Researcher: The target is a tetracyclin repressor-like C-terminal domain-containing protein from Paracoccus: MTLLNDRQNRDLADANITDPIEQLNCFLQSYLDWADENPVFFEVMARGLSSPIKPDGTLQRYTLSMRDLCLRKLREAQQLGILSADLDIETAVMMMHYLVKGTNMVFATRSIDPWLKCDPRPFRELSGHIFSEFMRYMTQANAPASTENA

The starting design is a 92-residue minibinder: SSKLDELEELLELLKDVAEENPGGEVTVTVTEDPDTDRATATIIDPNGDAVEMDADKSVARFLLFVGNAAKLFGFTSEDVAEFLQEVIDIIQ

A model of the two together, with the target as the first chain:
Amino acid sequence: MTLLNDRQNRDLADANITDPIEQLNCFLQSYLDWADENPVFFEVMARGLSSPIKPDGTLQRYTLSMRDLCLRKLREAQQLGILSADLDIETAVMMMHYLVKGTNMVFATRSIDPWLKCDPRPFRELSGHIFSEFMRYMTQANAPASTENA
Amino acid sequence: SSKLDELEELLELLKDVAEENPGGEVTVTVTEDPDTDRATATIIDPNGDAVEMDADKSVARFLLFVGNAAKLFGFTSEDVAEFLQEVIDIIQ
């Protein structure tokens, strides 16, 4: 019943991934891979998704289902101790949402964005790094459990 | 326009699948030609009946992405067809 039972799902590069934060990052990286391979199509989609979405349509249901998946994975990671018990999951999911929407908008305006002109990295590399760094900061990748005091 | 034409043709195939299996799930698989920009997209209904279409790799990959997401969220063939129609409406 999960996307992991499909051997054709190249977007989950390693079927042994059980860490919910790694699963989310893999999903976001696969989105970027698709976007990088389909730049004209992606640009049209990114511009369209910045417009009002038809209420109660399937596209709205899709984006709300994505939000629920992200919430479940973040909560699961928190319960497993991968995320700090102090992390505000509702805010974290909104930050992920902003990150994806920001990436779409930056892609759509990349030819005129003065901040991107200062960064020599290709868009795919920059965006992938931003997503990975966000995931790493959430997990406090080097944070010992002792940052919490009993 | 050629990619949009192929996307619209895929939508018509999905509508045919949805008419025959309105509450059923679909499985999408893609076989890419390593030497060209072409791929074969396959739409498989719950009965195992398959329809195939040759398409640009980008269109086929998009359909695969949509099909995988649909399985993850429990979307029916009708839902997938409606989703694709909404995407086409955005692209124009």

What does the site look like?

Modeller: It is mostly helical, with aromatic and other nonpolar side chains among polar ones. The binder's second helix sets F62 against target W34 and F41, and F73 against target Y62, S65, M66 and L69. Its third helix runs along target T58, L59, M45, G48 and V44, while its first reaches target F41 through L7. All structures and binding effects here are computed, and none of these binders has been made or tested. We compare each variant with the template, the best design so far.

Researcher: What happens with L64->Y and E86->W?

Modeller: This variant is expected to be a weaker binder, and its position on the target becomes uncertain. Binder L64 has no lasting target contact, but E86 hydrogen-bonds to the backbone of target T58 and L59. Tryptophan cannot accept those bonds as a carboxylate does, which may explain the loss, though the tyrosine could contribute.

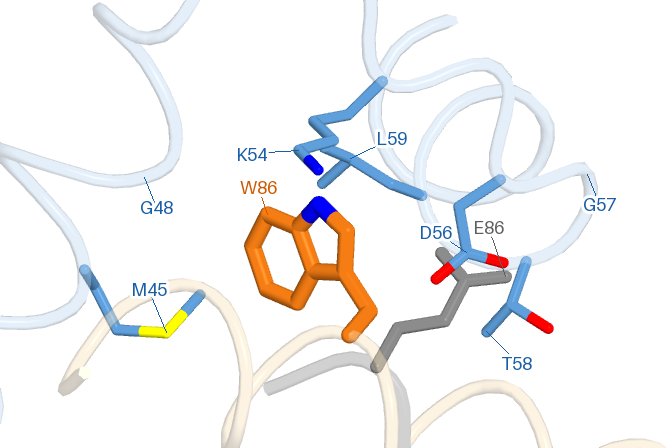
E86->W is shown near target G57, T58 and L59, with the old side chain gray, the new one orange and target residues blue. Only one of the repeated predictions is pictured each time, with dashes for its possible hydrogen bonds; the text follows the consensus of the predictions, so the two can differ.

Researcher: And F75->W with E82->T?

Modeller: The calculation disfavors the pair and finds no reliable placement. In the template, binder F75 rests against target T58, R61 and Y62, and E82 hydrogen-bonds to target T58. The larger ring may not fit, or threonine may fall short of its partner.

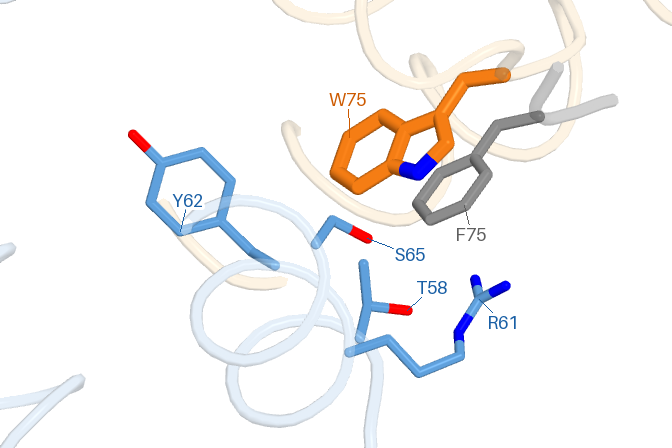
F75->W is shown with target T58, R61, Y62 and S65.

Researcher: How does A69->N fare?

Modeller: It is expected to be a stronger binder and becomes the template. Asparagine lies against target Y62, as alanine does, but the binder shifts. Binder S58 and V59 now meet target F41, and binder E82 trades its hydrogen bond to target T58 for a salt bridge with target K54. The salt bridge from binder R61 to target E37 is lost. The benefit seems to come from this reseating.

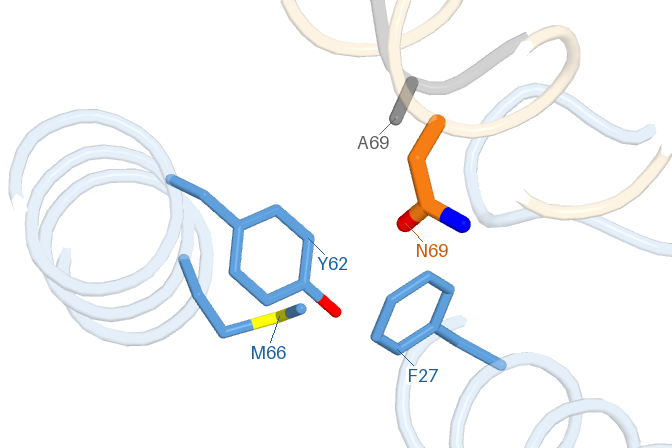
A69->N is shown with target F27, Y62 and M66.

Researcher: What about E86->K and I90->T?

Modeller: They are strongly disfavored by the calculation, with no dependable binding arrangement. Binder E86 hydrogen-bonds to target T58 and the backbone there and at L59, and lysine, like tryptophan, cannot accept such bonds. Threonine also offers less nonpolar surface where binder I90 covers target G48. Either could matter.

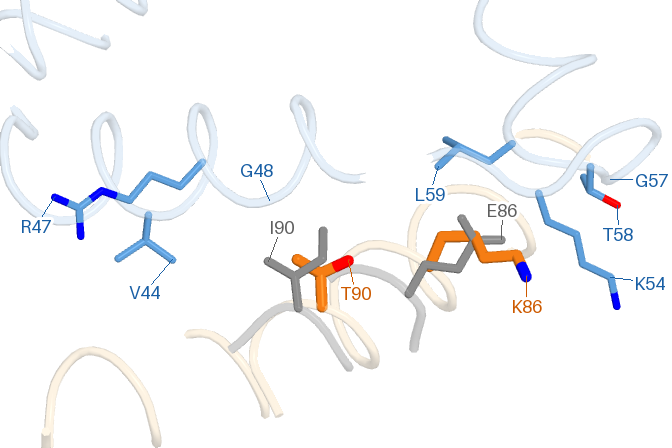
E86->K and I90->T are shown with target residues including G48, K54, T58 and L59.

Researcher: Suppose we take S77->A and F83->L.

Modeller: The calculation favors this variant, so both mutations enter the template. Binder position 77 stays clear of the target. Leucine at 83 keeps the phenylalanine's contacts with target T58, L59 and Y62, but gives up target M45 and a backbone hydrogen bond to T58. Elsewhere, binder N69 gains a hydrogen bond to target Y62 and binder R61 one to the backbone of target E37, while binder E86 loses its bond to the target T58 side chain. A smaller nonpolar residue may let the binder settle, and alanine may steady the helix, but their shares are unknown.

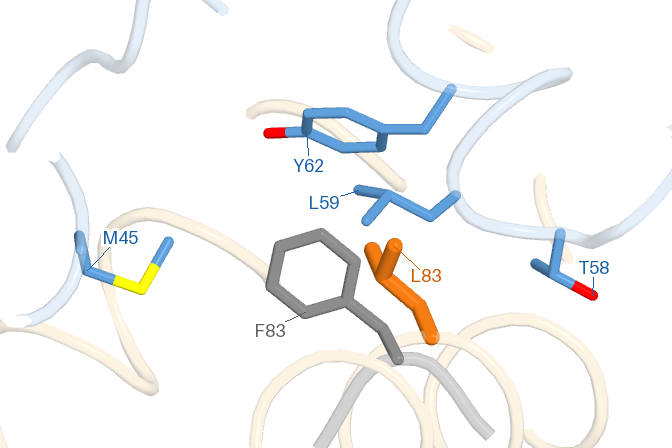
F83->L is shown with target M45, T58, L59 and Y62.

Researcher: What do F73->L and L83->N do?

Modeller: We expect a much weaker binder, and the model cannot place it with confidence. Binder F73 spans target Y62, S65, M66 and L69, an area leucine would cover less fully. Asparagine at 83 puts a polar amide where leucine meets target L59 and Y62. Both plausibly erode nonpolar contact.

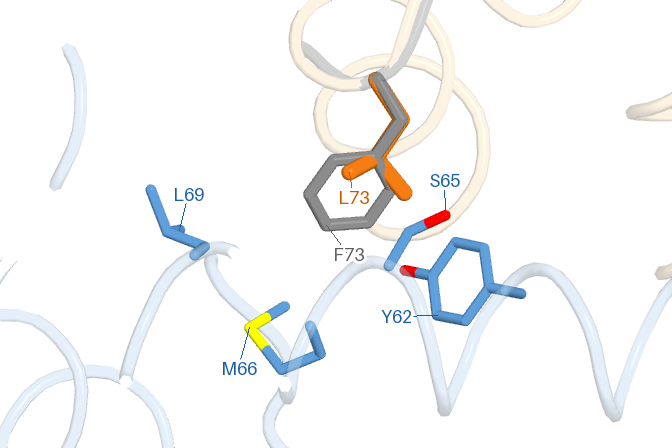
F73->L is shown with target Y62, S65, M66 and L69, with the variant overlaid on the earlier design's pose.

Researcher: And F75->L with I90->E?

Modeller: The calculation heavily disfavors them, leaving the docking unresolved. Leucine removes the flat ring lying against target T58, R61 and Y62, and glutamate brings a charge to the contact with target G48. This echoes the variants with tryptophan at binder position 75 and threonine at 90, although each has a second mutation.

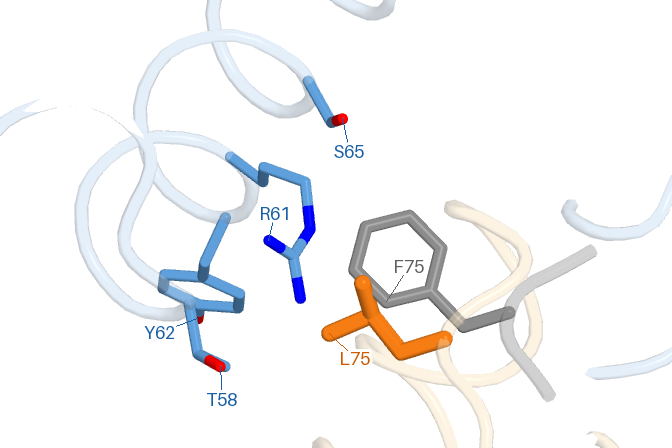
F75->L is shown with target T58, R61, Y62 and S65.

Researcher: How about S58->A and F65->P?

Modeller: This is expected to be a far weaker binder, with no trustworthy fit. Binder S58 touches target N38 and F41, while F65 only grazes target L4 and Y62. Proline lacks a backbone NH and tends to break helices, so I suspect it distorts the second helix. Losing the serine hydroxyl may also count.

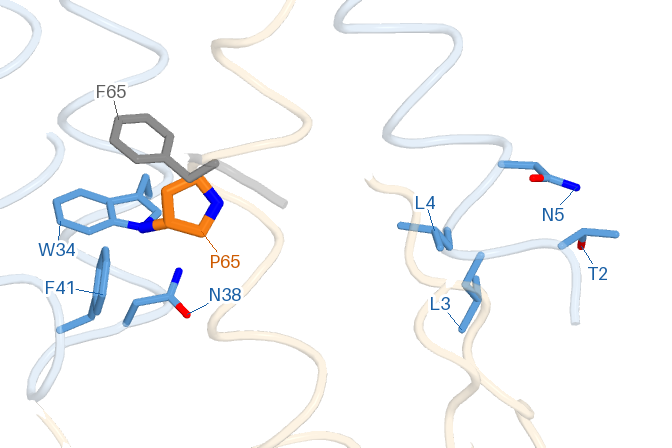
F65->P is shown with target residues including L4, W34, N38 and F41.

Researcher: What comes of K3->Y, E6->D and V51->T?

Modeller: Together they are favored by the calculation, and all three carry forward. Binder K3 only brushes target V40, whereas tyrosine lies against both V40 and F41. Binder S58 and R61 also gain hydrogen bonds to target N38, and binder F65 meets target F27. Binder positions 6 and 51 make no sustained contact before or after. A ring on that nonpolar patch is the likeliest explanation, though no variant isolates it.

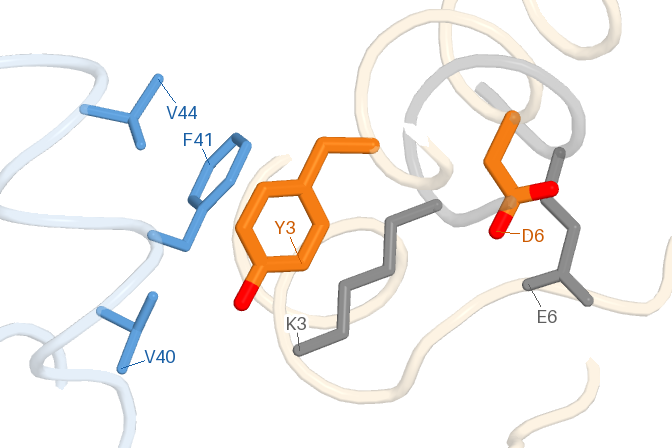
K3->Y and E6->D are shown with target V40, F41 and V44.

Researcher: And D49->N, G67->A and D89->E?

Modeller: Predicted binding is about the same, so the template stays. None of these binder positions engages the target steadily with either residue, which fits the lack of effect.

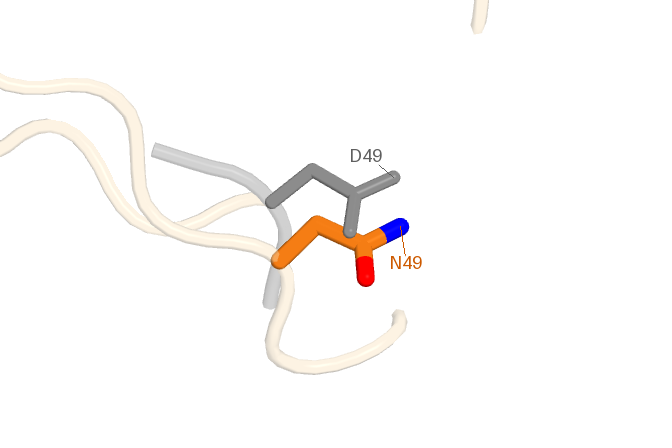
D49->N is shown with no target residue near enough to draw.

Researcher: What does L72->F give?

Modeller: It gives what is expected to be a weaker binder. Phenylalanine makes fuller contact with target L69, which leucine only skims, and binder L64 now meets target N5. These added contacts do not explain the decline.

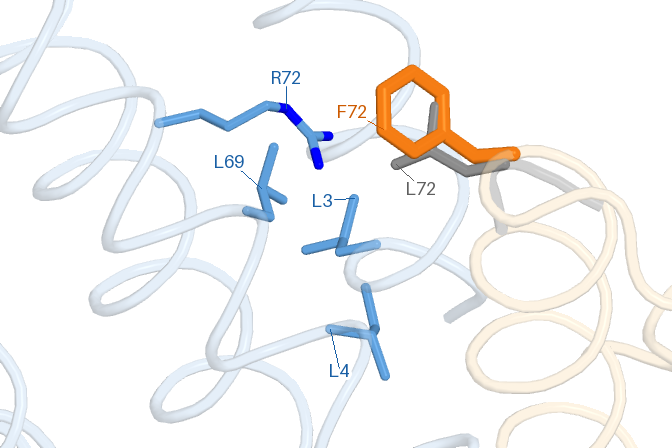
L72->F is shown with target L3, L4, L69 and R72.

Researcher: How does K71->W compare?

Modeller: The calculation disfavors it by a wide margin. The lysine has no persistent target contact, and tryptophan merely grazes target N9. The binder shifts, losing the hydrogen bond from its R61 to target N38 and the contacts of its F65 and V66 with target F27 and Y62, respectively. Bulk at the edge apparently unseats the center.

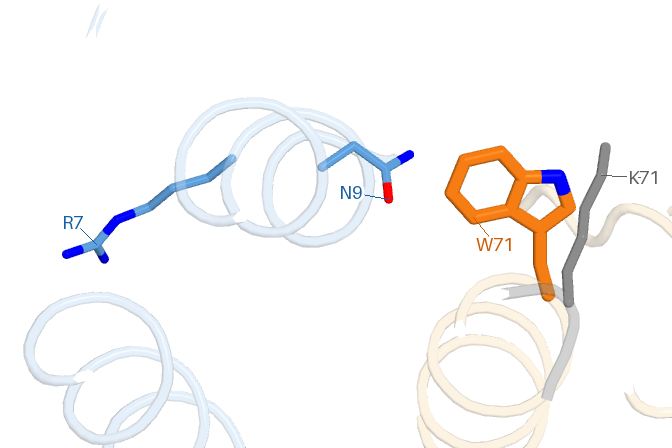
K71->W is shown with target R7 and N9.

Researcher: What about E82->D with D89->E?

Modeller: The calculation has no real preference, and we keep the template. The shorter aspartate still touches target T58 but loses the hydrogen bond, while binder E89 just reaches target K54. Binder V66 also loses contact with target Y62. The bond from position 82 therefore looks dispensable, suggesting its loss alone does not explain the earlier variant with E82->T.

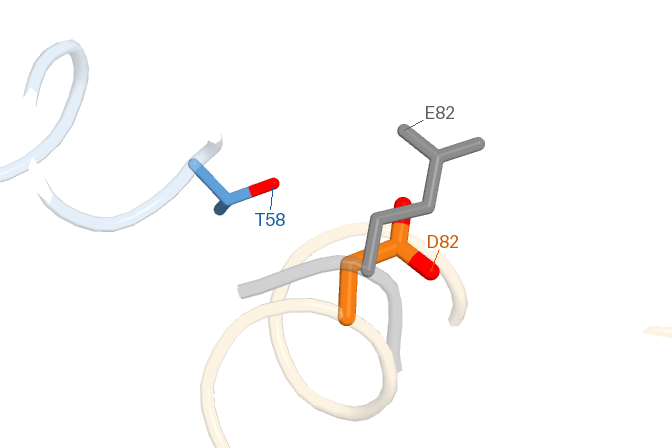
E82->D is shown with target T58.

Researcher: And F62->L with F73->H?

Modeller: A much weaker binder is expected, and its placement is doubtful. Binder F62 nestles against target W34, F41 and M45, where leucine offers no aromatic face. Histidine at 73 is smaller and more polar than phenylalanine, probably a poor match for target M66 and L69. We cannot separate the two effects.

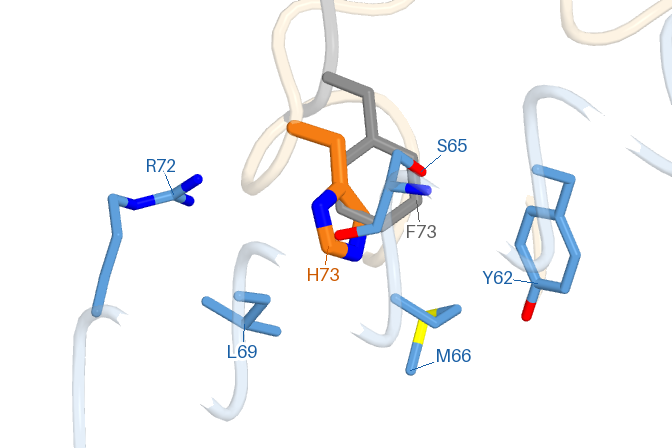
F73->H is shown with target Y62, S65, M66, L69 and R72.

Researcher: What is the effect of L7->G?

Modeller: It is sharply disfavored by the calculation. Glycine removes the side chain touching target F41, and may loosen the first helix. The binder shifts: its Y3 leaves target V40 and its S58 loses target N38, hydrogen bond included. A new contact between binder F65 and target W34 does not compensate. The leucine seems to hold its neighbors in place.

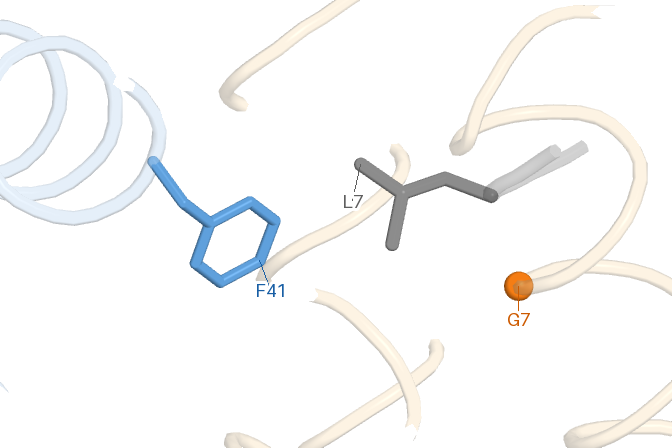
L7->G is shown with target F41.

Researcher: And V66->K?

Modeller: The variant is expected to be a far weaker binder. Lysine keeps valine's contact with target Y62 and even adds a hydrogen bond to it. The likely cost is burying a charge in nonpolar surroundings, which that bond does not repay.

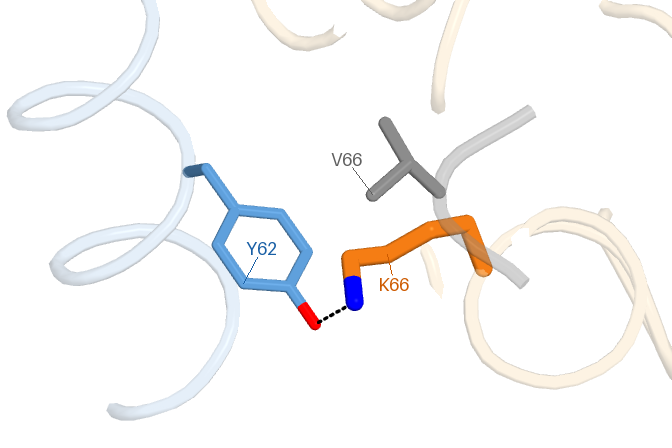
V66->K is shown with target Y62.

Researcher: Which design is best overall?

Modeller: The one carrying K3->Y, E6->D, V51->T, A69->N, S77->A and F83->L. It is expected to be a much stronger binder than the start, and its predicted interface is confident.

Its sequence is: SSYLDDLEELLELLKDVAEENPGGEVTVTVTEDPDTDRATATIIDPNGDATEMDADKSVARFLLFVGNNAKLFGFTAEDVAELLQEVIDIIQ

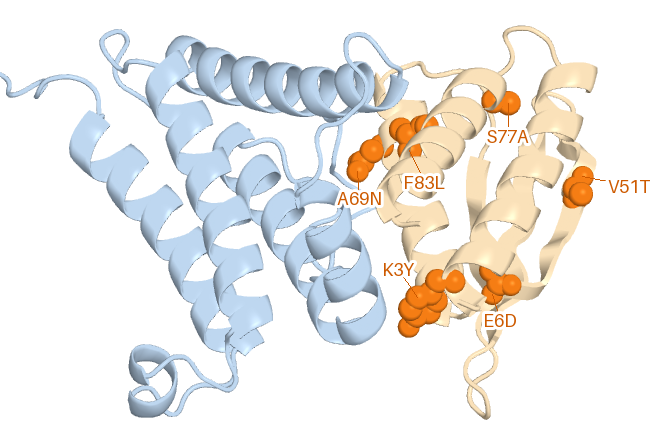
The whole final complex is shown with the target pale blue, the binder pale orange and side chains that differ from the start as orange spheres.

Researcher: So what does this target want from a binder?

Modeller: The predictions favor nonpolar cover for two aromatic patches. Around target F41, that means the binder's aromatic Y3 and F62 and aliphatic L7 and V59. Around target Y62, it means phenylalanines at binder positions 73 and 75 and aliphatic V66 and L83, with N69 supplying a neutral hydrogen bond. Binder F65 covers target F27 and Y31, while V87, I90 and I91 cover the stretch from target V44 to L49.

The favored polar contacts are binder E86 accepting hydrogen bonds from the backbone of target T58 and L59, binder S58 and R61 bonding to target N38, and binder D79 pairing with target R61. Conservative changes at binder positions 49, 67, 82 and 89 appear tolerated. Much of this rests on combined mutations, but the predictions argue against charge at binder positions 66 and 90, extra bulk at 71 and 72, glycine at 7, proline in the second helix, and replacing E86 or the central phenylalanines.